Q: The target is a CRM domain-containing protein from Liquorilactobacillus.

Target sequence: MSLTGKEKRFLRARAHSMRPLFQIGKEGLNAIWIEQVKRALNKRELIKVNLLQSAPFETDEARAYLEEKTDFQVIQEIGHILVLYRPADNVKNRIISDELKKL

Starting minibinder: GPGIEDFPDAEDWLIYLNNALTNGLSEASDNFKSLEDYKAFMRKKMKEALEEAKETVKKVVDEEEYKKLIKQFEEDEKKGFDFLVEQFKKNQ

The two are predicted to dock like this:
Amino acid sequence: MSLTGKEKRFLRARAHSMRPLFQIGKEGLNAIWIEQVKRALNKRELIKVNLLQSAPFETDEARAYLEEKTDFQVIQEIGHILVLYRPADNVKNRIISDELKKL
Amino acid sequence: GPGIEDFPDAEDWLIYLNNALTNGLSEASDNFKSLEDYKAFMRKKMKEALEEAKETVKKVVDEEEYKKLIKQFEEDEKKGFDFLVEQFKKNQ
């Protein structure tokens, strides 16, 4: 599942004003966290996550893990923040992904 | 922190609430030498979070959705509790 440069630019612009509402703590990127974030992405499609100081990863390591182990797309890394995208499974929640189709 | 109004719906807010709770409980684990004391602390915090979830969610969804969401939140808390117990044991 690969995004074009145009699609990534759109998503970054859409994410610009969003708050990072989810966190990665010292337990890292465990299966429980991934399941919960996937449920959030199934509703919002685009979220920001914040790596707490206690997280056992830098952002580049977290991105590599997520891209290998999940179908989440890491759109952007800014400081300790990752912007994640995944199209919703339920059609009624496909707001941002439908906007991408119109590019 | 952010309230339920900052989320698309109640389910999204509950996922946030559990994530914040689990991270906070993990950070607090260093304050405990006893697994039993840590468990008691987690149960107290999880009970408080469950009551907040119930109080908040019943205001914004019908009863059928309320029961579904609260059951899922309880399951998420149990998964988090069991996970944090295992992490505590590993760090002993």
């Amino acid at each position: 599942m690969s995004l074009t440069g145009k699609e990534k630019r759109f998503l970054r612009a859409r994410a610009h004003s969003m708050r990072p509402l989810f966190q990665i703590g010292k337990e890292g990127l465990n299966a429980i966290w991934i399941e919960q974030v996937k449920r959030a992405l199934n509703k919002r499609e685009l979220i920001k996550v914040n790596l707490l100081q206690s997280a056992p990863f830098e952002t580049d390591e977290a991105r590599a893990y997520l891209e290998e182990k999940t179908d989440f797309q890491v759109i952007q890394e800014i400081g300790h923040i990752l912007v994640l995208y995944r199209p919703a499974d339920n059609v009624k929640n496909r707001i941002i992904s439908d906007e991408l189709k119109k590019l | 922190g952010p309230g339920i109004e900052d989320f698309p719906d109640a389910e999204d807010w509950l996922i946030y609430l559990n994530n914040a709770l689990t991270n906070g409980l993990s950070e607090a684990s260093d304050n405990f030498k006893s697994l039993e004391d840590y468990k008691a602390f987690m149960r107290k915090k999880m009970k408080e979070a469950l009551e907040e979830a119930k109080e908040t969610v019943k205001k914004v969804v019908d009863e059928e959705e309320y029961k579904k969401l609260i059951k899922q939140f309880e399951e998420d808390e149990k998964k988090g509790f069991d996970f944090l117990v295992e992490q505590f044991k590993k760090n002993q």

A: All structures and outcomes here come from computational predictions of the interface, not from measurements.

Q: The first step is E27L, in the binder's helix 1, where the glutamate hydrogen-bonds to target S54. What happens?

A: The ranking hardly moves, so the start remains the running best. Leucine gives up the hydrogen bond and rests against target K26, perhaps an even trade.

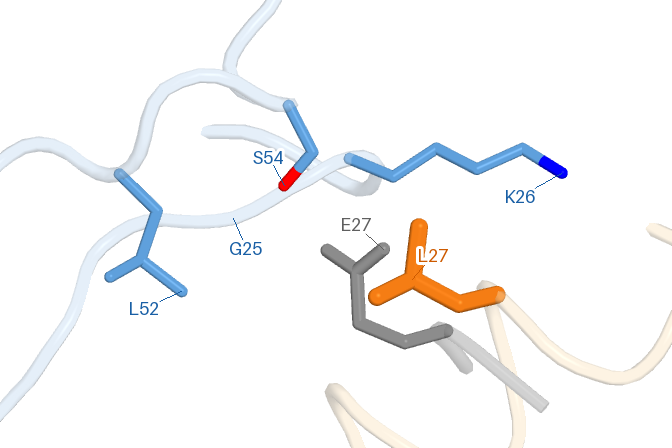
Binder change E27L near target G25, K26, L52 and S54, with the old side chain gray, the new one orange and target residues blue. Dashes in these pictures mark polar contacts in a single prediction; a bond that most other predictions lack is treated as absent in the text.

Q: What about L17F, at a helix 1 position with no lasting target contact?

A: Predicted affinity stays about the same, and the change is dropped. Phenylalanine does not engage the target either.

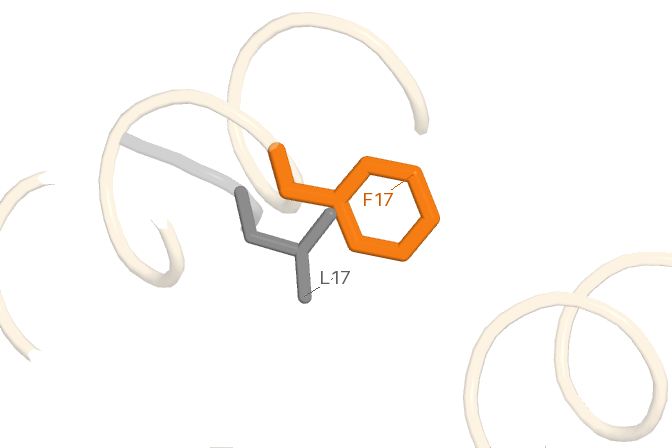
Binder change L17F, with no target residue near enough to draw.

Q: E27Y/F83Y alters the binder's link to target S54 and its helix 3 ring, which lies against target E27, N30 and I32. How does it fare?

A: It ranks lower. Binder Y27 finds no steady partner, while Y83 keeps the ring's neighbors and hydrogen-bonds to target E27. The lost S54 bond or the cost of burying a hydroxyl could matter, but the changes are not separated.

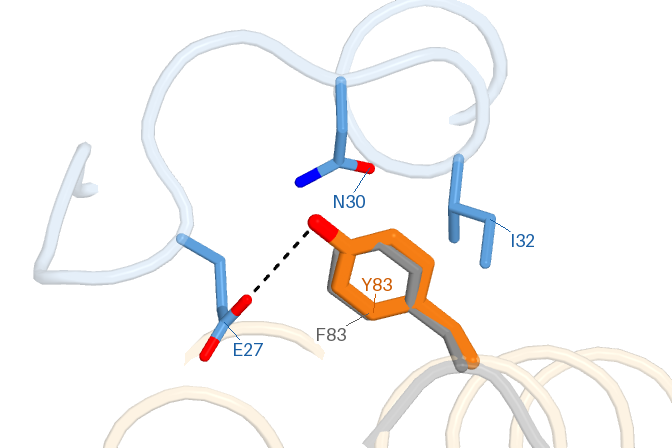
Binder change F83Y beside target E27, N30 and I32.

Q: Binder Q87, in helix 3, leans on target E27. What does Q87M do?

A: The calculation has no clear preference, so glutamine stays. Methionine touches the same residue, apparently a comparable fit, though binder L84 loses its contact there.

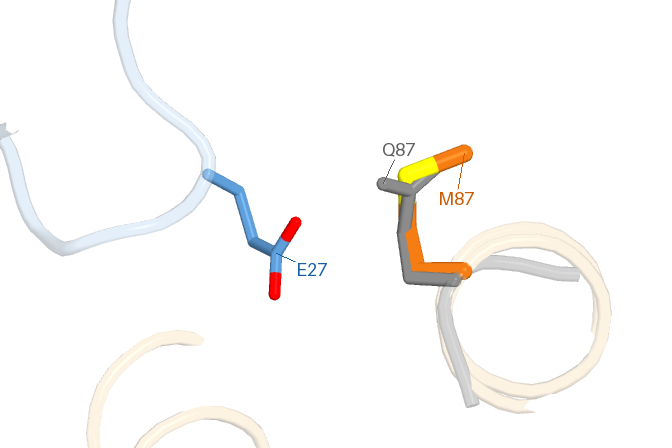
Binder change Q87M beside target E27.

Q: And N18L/F83L? Binder N18, in helix 1, hydrogen-bonds to target Q36, and binder F83 spans target E27, N30 and I32.

A: The modelled interface deteriorates. L18 touches Q36 without the hydrogen bond, L83 reaches only I32, and binder D76 sits near the similarly charged target E35. Reduced coverage at position 83 is a plausible cause, though either change could contribute.

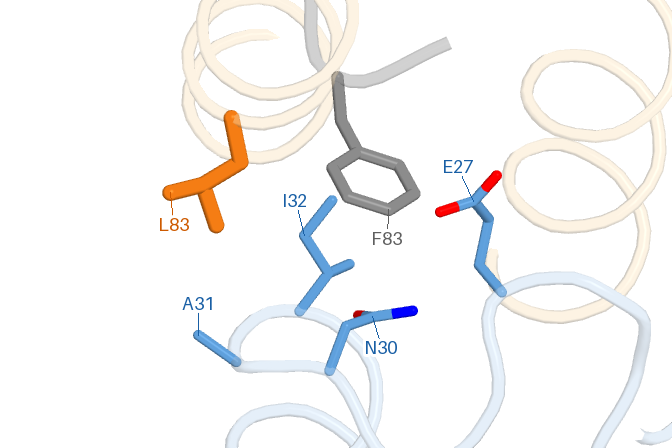
Binder change F83L with target E27, N30, A31 and I32.

Q: E77Q removes a helix 3 charge that has no regular partner on the target. Does it matter?

A: The design ranks about level and is set aside. Glutamine also stays clear of the target. Binder N18 loses its bond to target Q36, suggesting that bond counts for little.

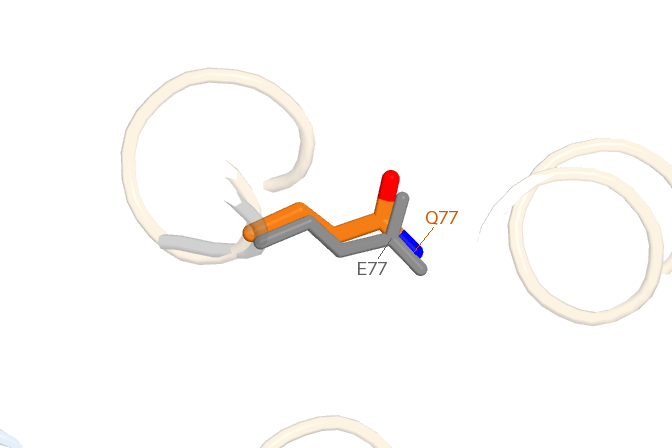
Binder change E77Q, with no target residue in drawing range.

Q: Binder S26, in helix 1, hydrogen-bonds through its backbone to target K26, and both touches and hydrogen-bonds to target E27. What follows from S26T?

A: It is predicted to destabilize the complex. Threonine merely rests on K26, without either bond. Binder S29 also loses its bond to K26, and binder L84 its contact with target E27. The extra methyl group probably disturbs a closely fitted polar network.

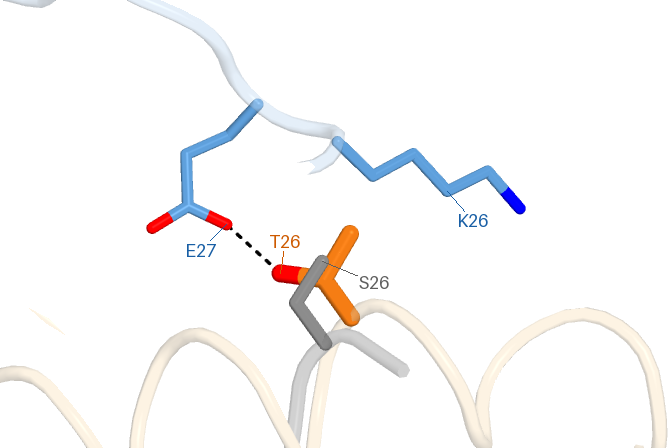
Binder change S26T next to target K26 and E27.

Q: Next is F7I/E11K. Binder F7, in the opening loop, touches target L21, and binder E11, in helix 1, forms a salt bridge with target K43.

A: The pair is disfavored by the calculation. I7 still meets L21, but K11 has no steady partner. Binder P8 and Q72 lose touch with target R44 and R39, respectively, although binder N23 gains a bond to the backbone of target G25. Reversing a charge beside this basic patch is a likely cost, but is not isolated.

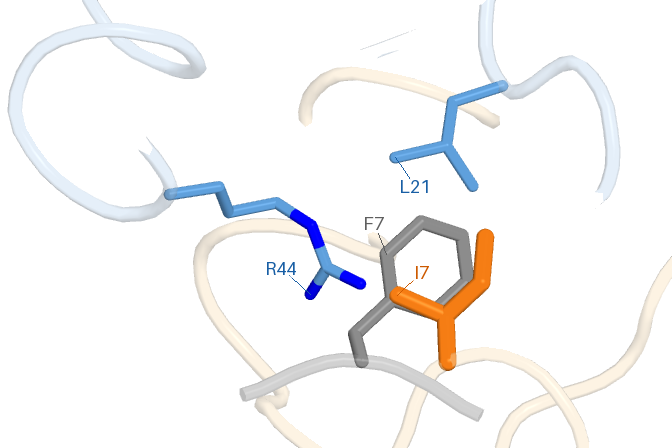
Binder change F7I with target L21 and R44.

Q: What of N91R, near the end of helix 3, where asparagine makes no lasting target contact?

A: Predicted affinity increases, and this becomes the running best. Arginine forms a salt bridge with target E27 and lies along target K26. Its longer reach seems to bring enough to outweigh the nearby positive charge of K26.

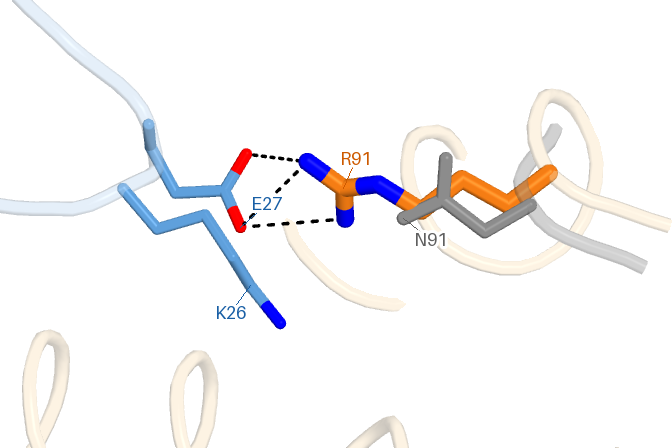
Binder change N91R with target K26 and E27.

Q: With R91 in place, how does L17F/N18K do? Binder L17 has no steady contact, and N18 is the partner of target Q36.

A: There is no real shift in rank, and the pair is not kept. F17 remains out of contact, K18 sits near the likewise positive target R39, and binder D6 loses a salt bridge with target R19. These apparent drawbacks seem to cost little.

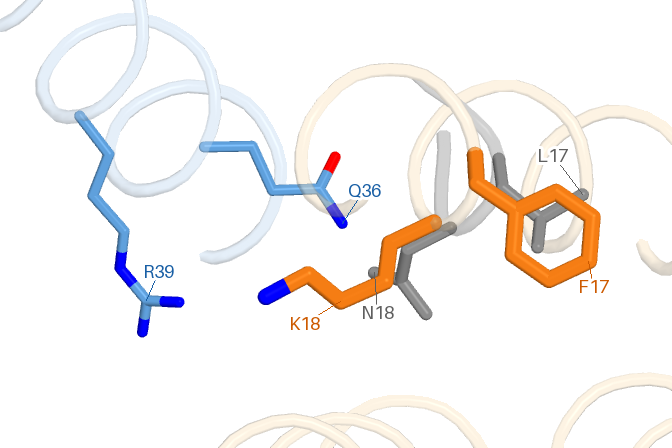
Binder changes L17F/N18K with target Q36 and R39.

Q: E55R reverses a helix 2 charge that does not engage the target. What is the result?

A: Predicted affinity is essentially unchanged, so E55 stays. Arginine finds no target partner either, although binder Y16 picks up contact with target F22.

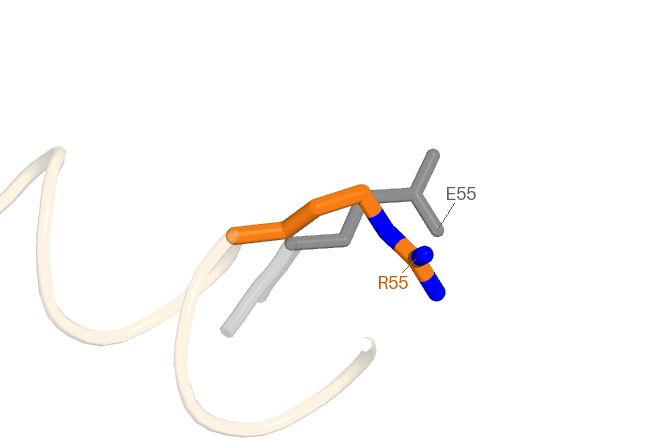
Binder change E55R, with no target residue close enough to show.

Q: P8E/N18K replaces a loop proline resting on target R44 and the asparagine bonded to target Q36. How does that compare?

A: It ranks higher, and both changes join the running best. E8 has no steady target contact, and K18 again lies near target R39. Binder F7, D12 and N23 gain contacts with target R19, L21 and L52, respectively. Meanwhile binder D6 loses its bridge to R19, and binder I15 parts from target Q36 and R39.

These contacts do not clearly explain the gain. Since N18K makes little difference alongside L17F, replacing proline may help by letting the loop resettle, but P8E is not tried alone.

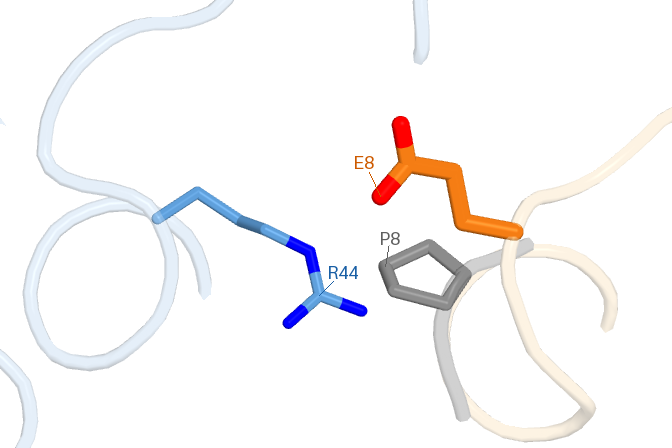
Binder change P8E near target R44.

Q: F83A removes the binder's ring from target E27, N30 and I32. What does the calculation say?

A: Predicted affinity decreases sharply, so F83 stays. Alanine reaches only I32. Binder D12, Q72 and L84 lose contacts too, despite new salt bridges from binder D6 and D12 to target R19 and K43. A large ring apparently anchors this patch, consistent with the lower rank of the pair containing F83L.

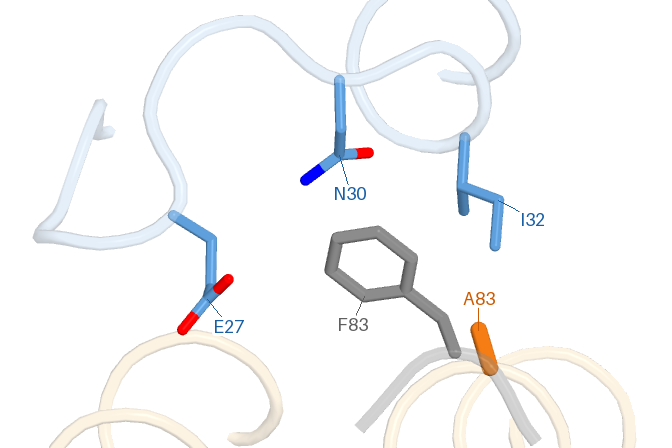
Binder change F83A facing target E27, N30 and I32.

Q: Binder D6, in the opening loop, now only grazes target R19. What about D6V?

A: The modelled interface is about as good as before, and aspartate is retained. Valine settles against R19, but that contact seems to add little.

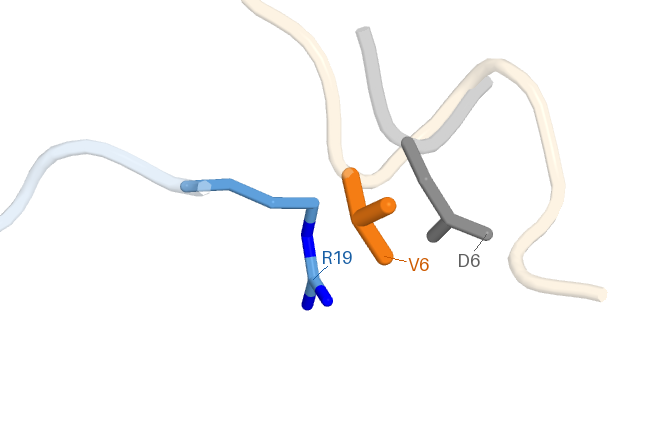
Binder change D6V beside target R19.

Q: Binder D12, in helix 1, touches target L21 and R44 and forms a salt bridge with the latter. What does D12I do?

A: The modelled interface improves, giving a new running best. Isoleucine lies against target K43 and R44. Binder I15 regains target Q36 and R39, and binder D9 adds packing against K43, while binder F7 leaves target R19. Lysine and arginine have long hydrocarbon stems, and covering them plausibly repays the lost salt bridge.

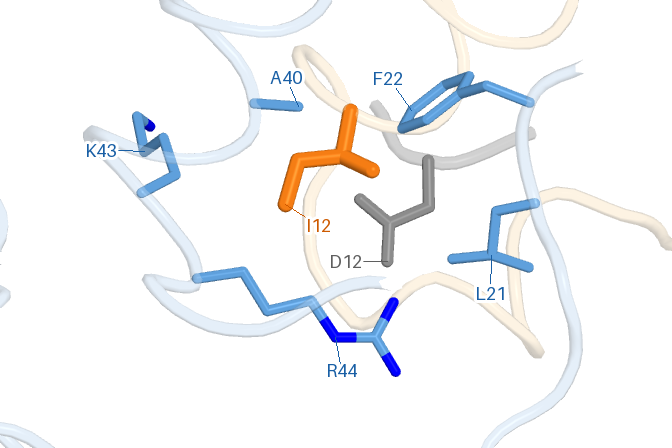
Binder change D12I among target L21, F22, A40, K43 and R44.

Q: And K58R, at a helix 2 lysine with no steady target contact?

A: It is neither favored nor disfavored, and is not adopted. Arginine keeps the charge and likewise stays off the target.

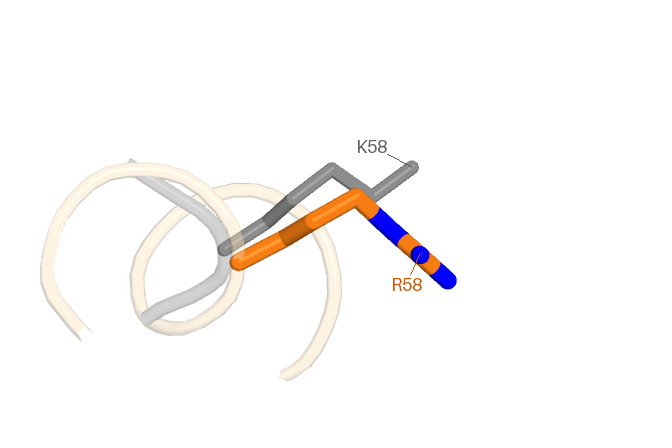
Binder change K58R, with no target residue near enough to appear.

Q: Which design is best overall?

A: The one carrying P8E/D12I/N18K/N91R. It ranks far higher than the start, and its interface is predicted with confidence.

Final sequence: GPGIEDFEDAEIWLIYLKNALTNGLSEASDNFKSLEDYKAFMRKKMKEALEEAKETVKKVVDEEEYKKLIKQFEEDEKKGFDFLVEQFKKRQ

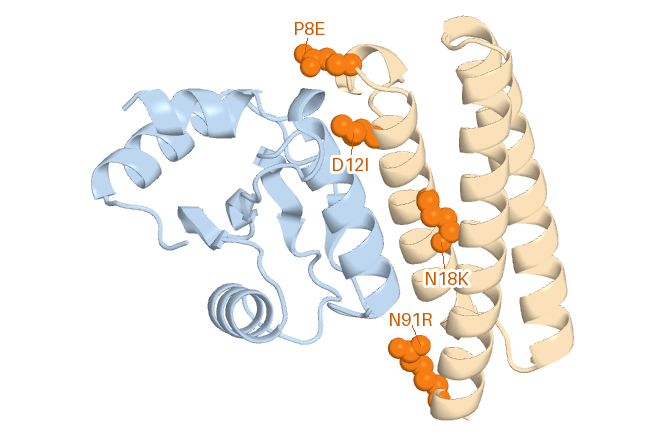
The final complex, with the target pale blue, the binder pale orange and side chains that differ from the start as orange spheres.

Q: What does this target want from a binder?

A: The predictions favor an interface built from helices 1 and 3 and the opening loop. Around target K26 and E27, they favor a small serine at binder position 26 and a long, positive arginine at 91, with binder S29 and D30 also bonding to K26. Beside these, binder 83 is best as phenylalanine, covering target E27, N30 and I32.

At target R39, K43 and R44, the favored design combines nonpolar packing from binder I12 and I15 with salt bridges from binder D9, E11 and D76. Between the two regions, binder Y16 and N19 lie against target F22. Binder E8 and K18 are favored as a pair, for uncertain reasons.

The predictions argue against shrinking binder F83 or putting threonine at 26, and against the pairs F7I/E11K and E27Y/F83Y. Changes at binder 17, 55, 58 and 77, where neither old nor new side chain engages the target, leave predicted affinity about where it is.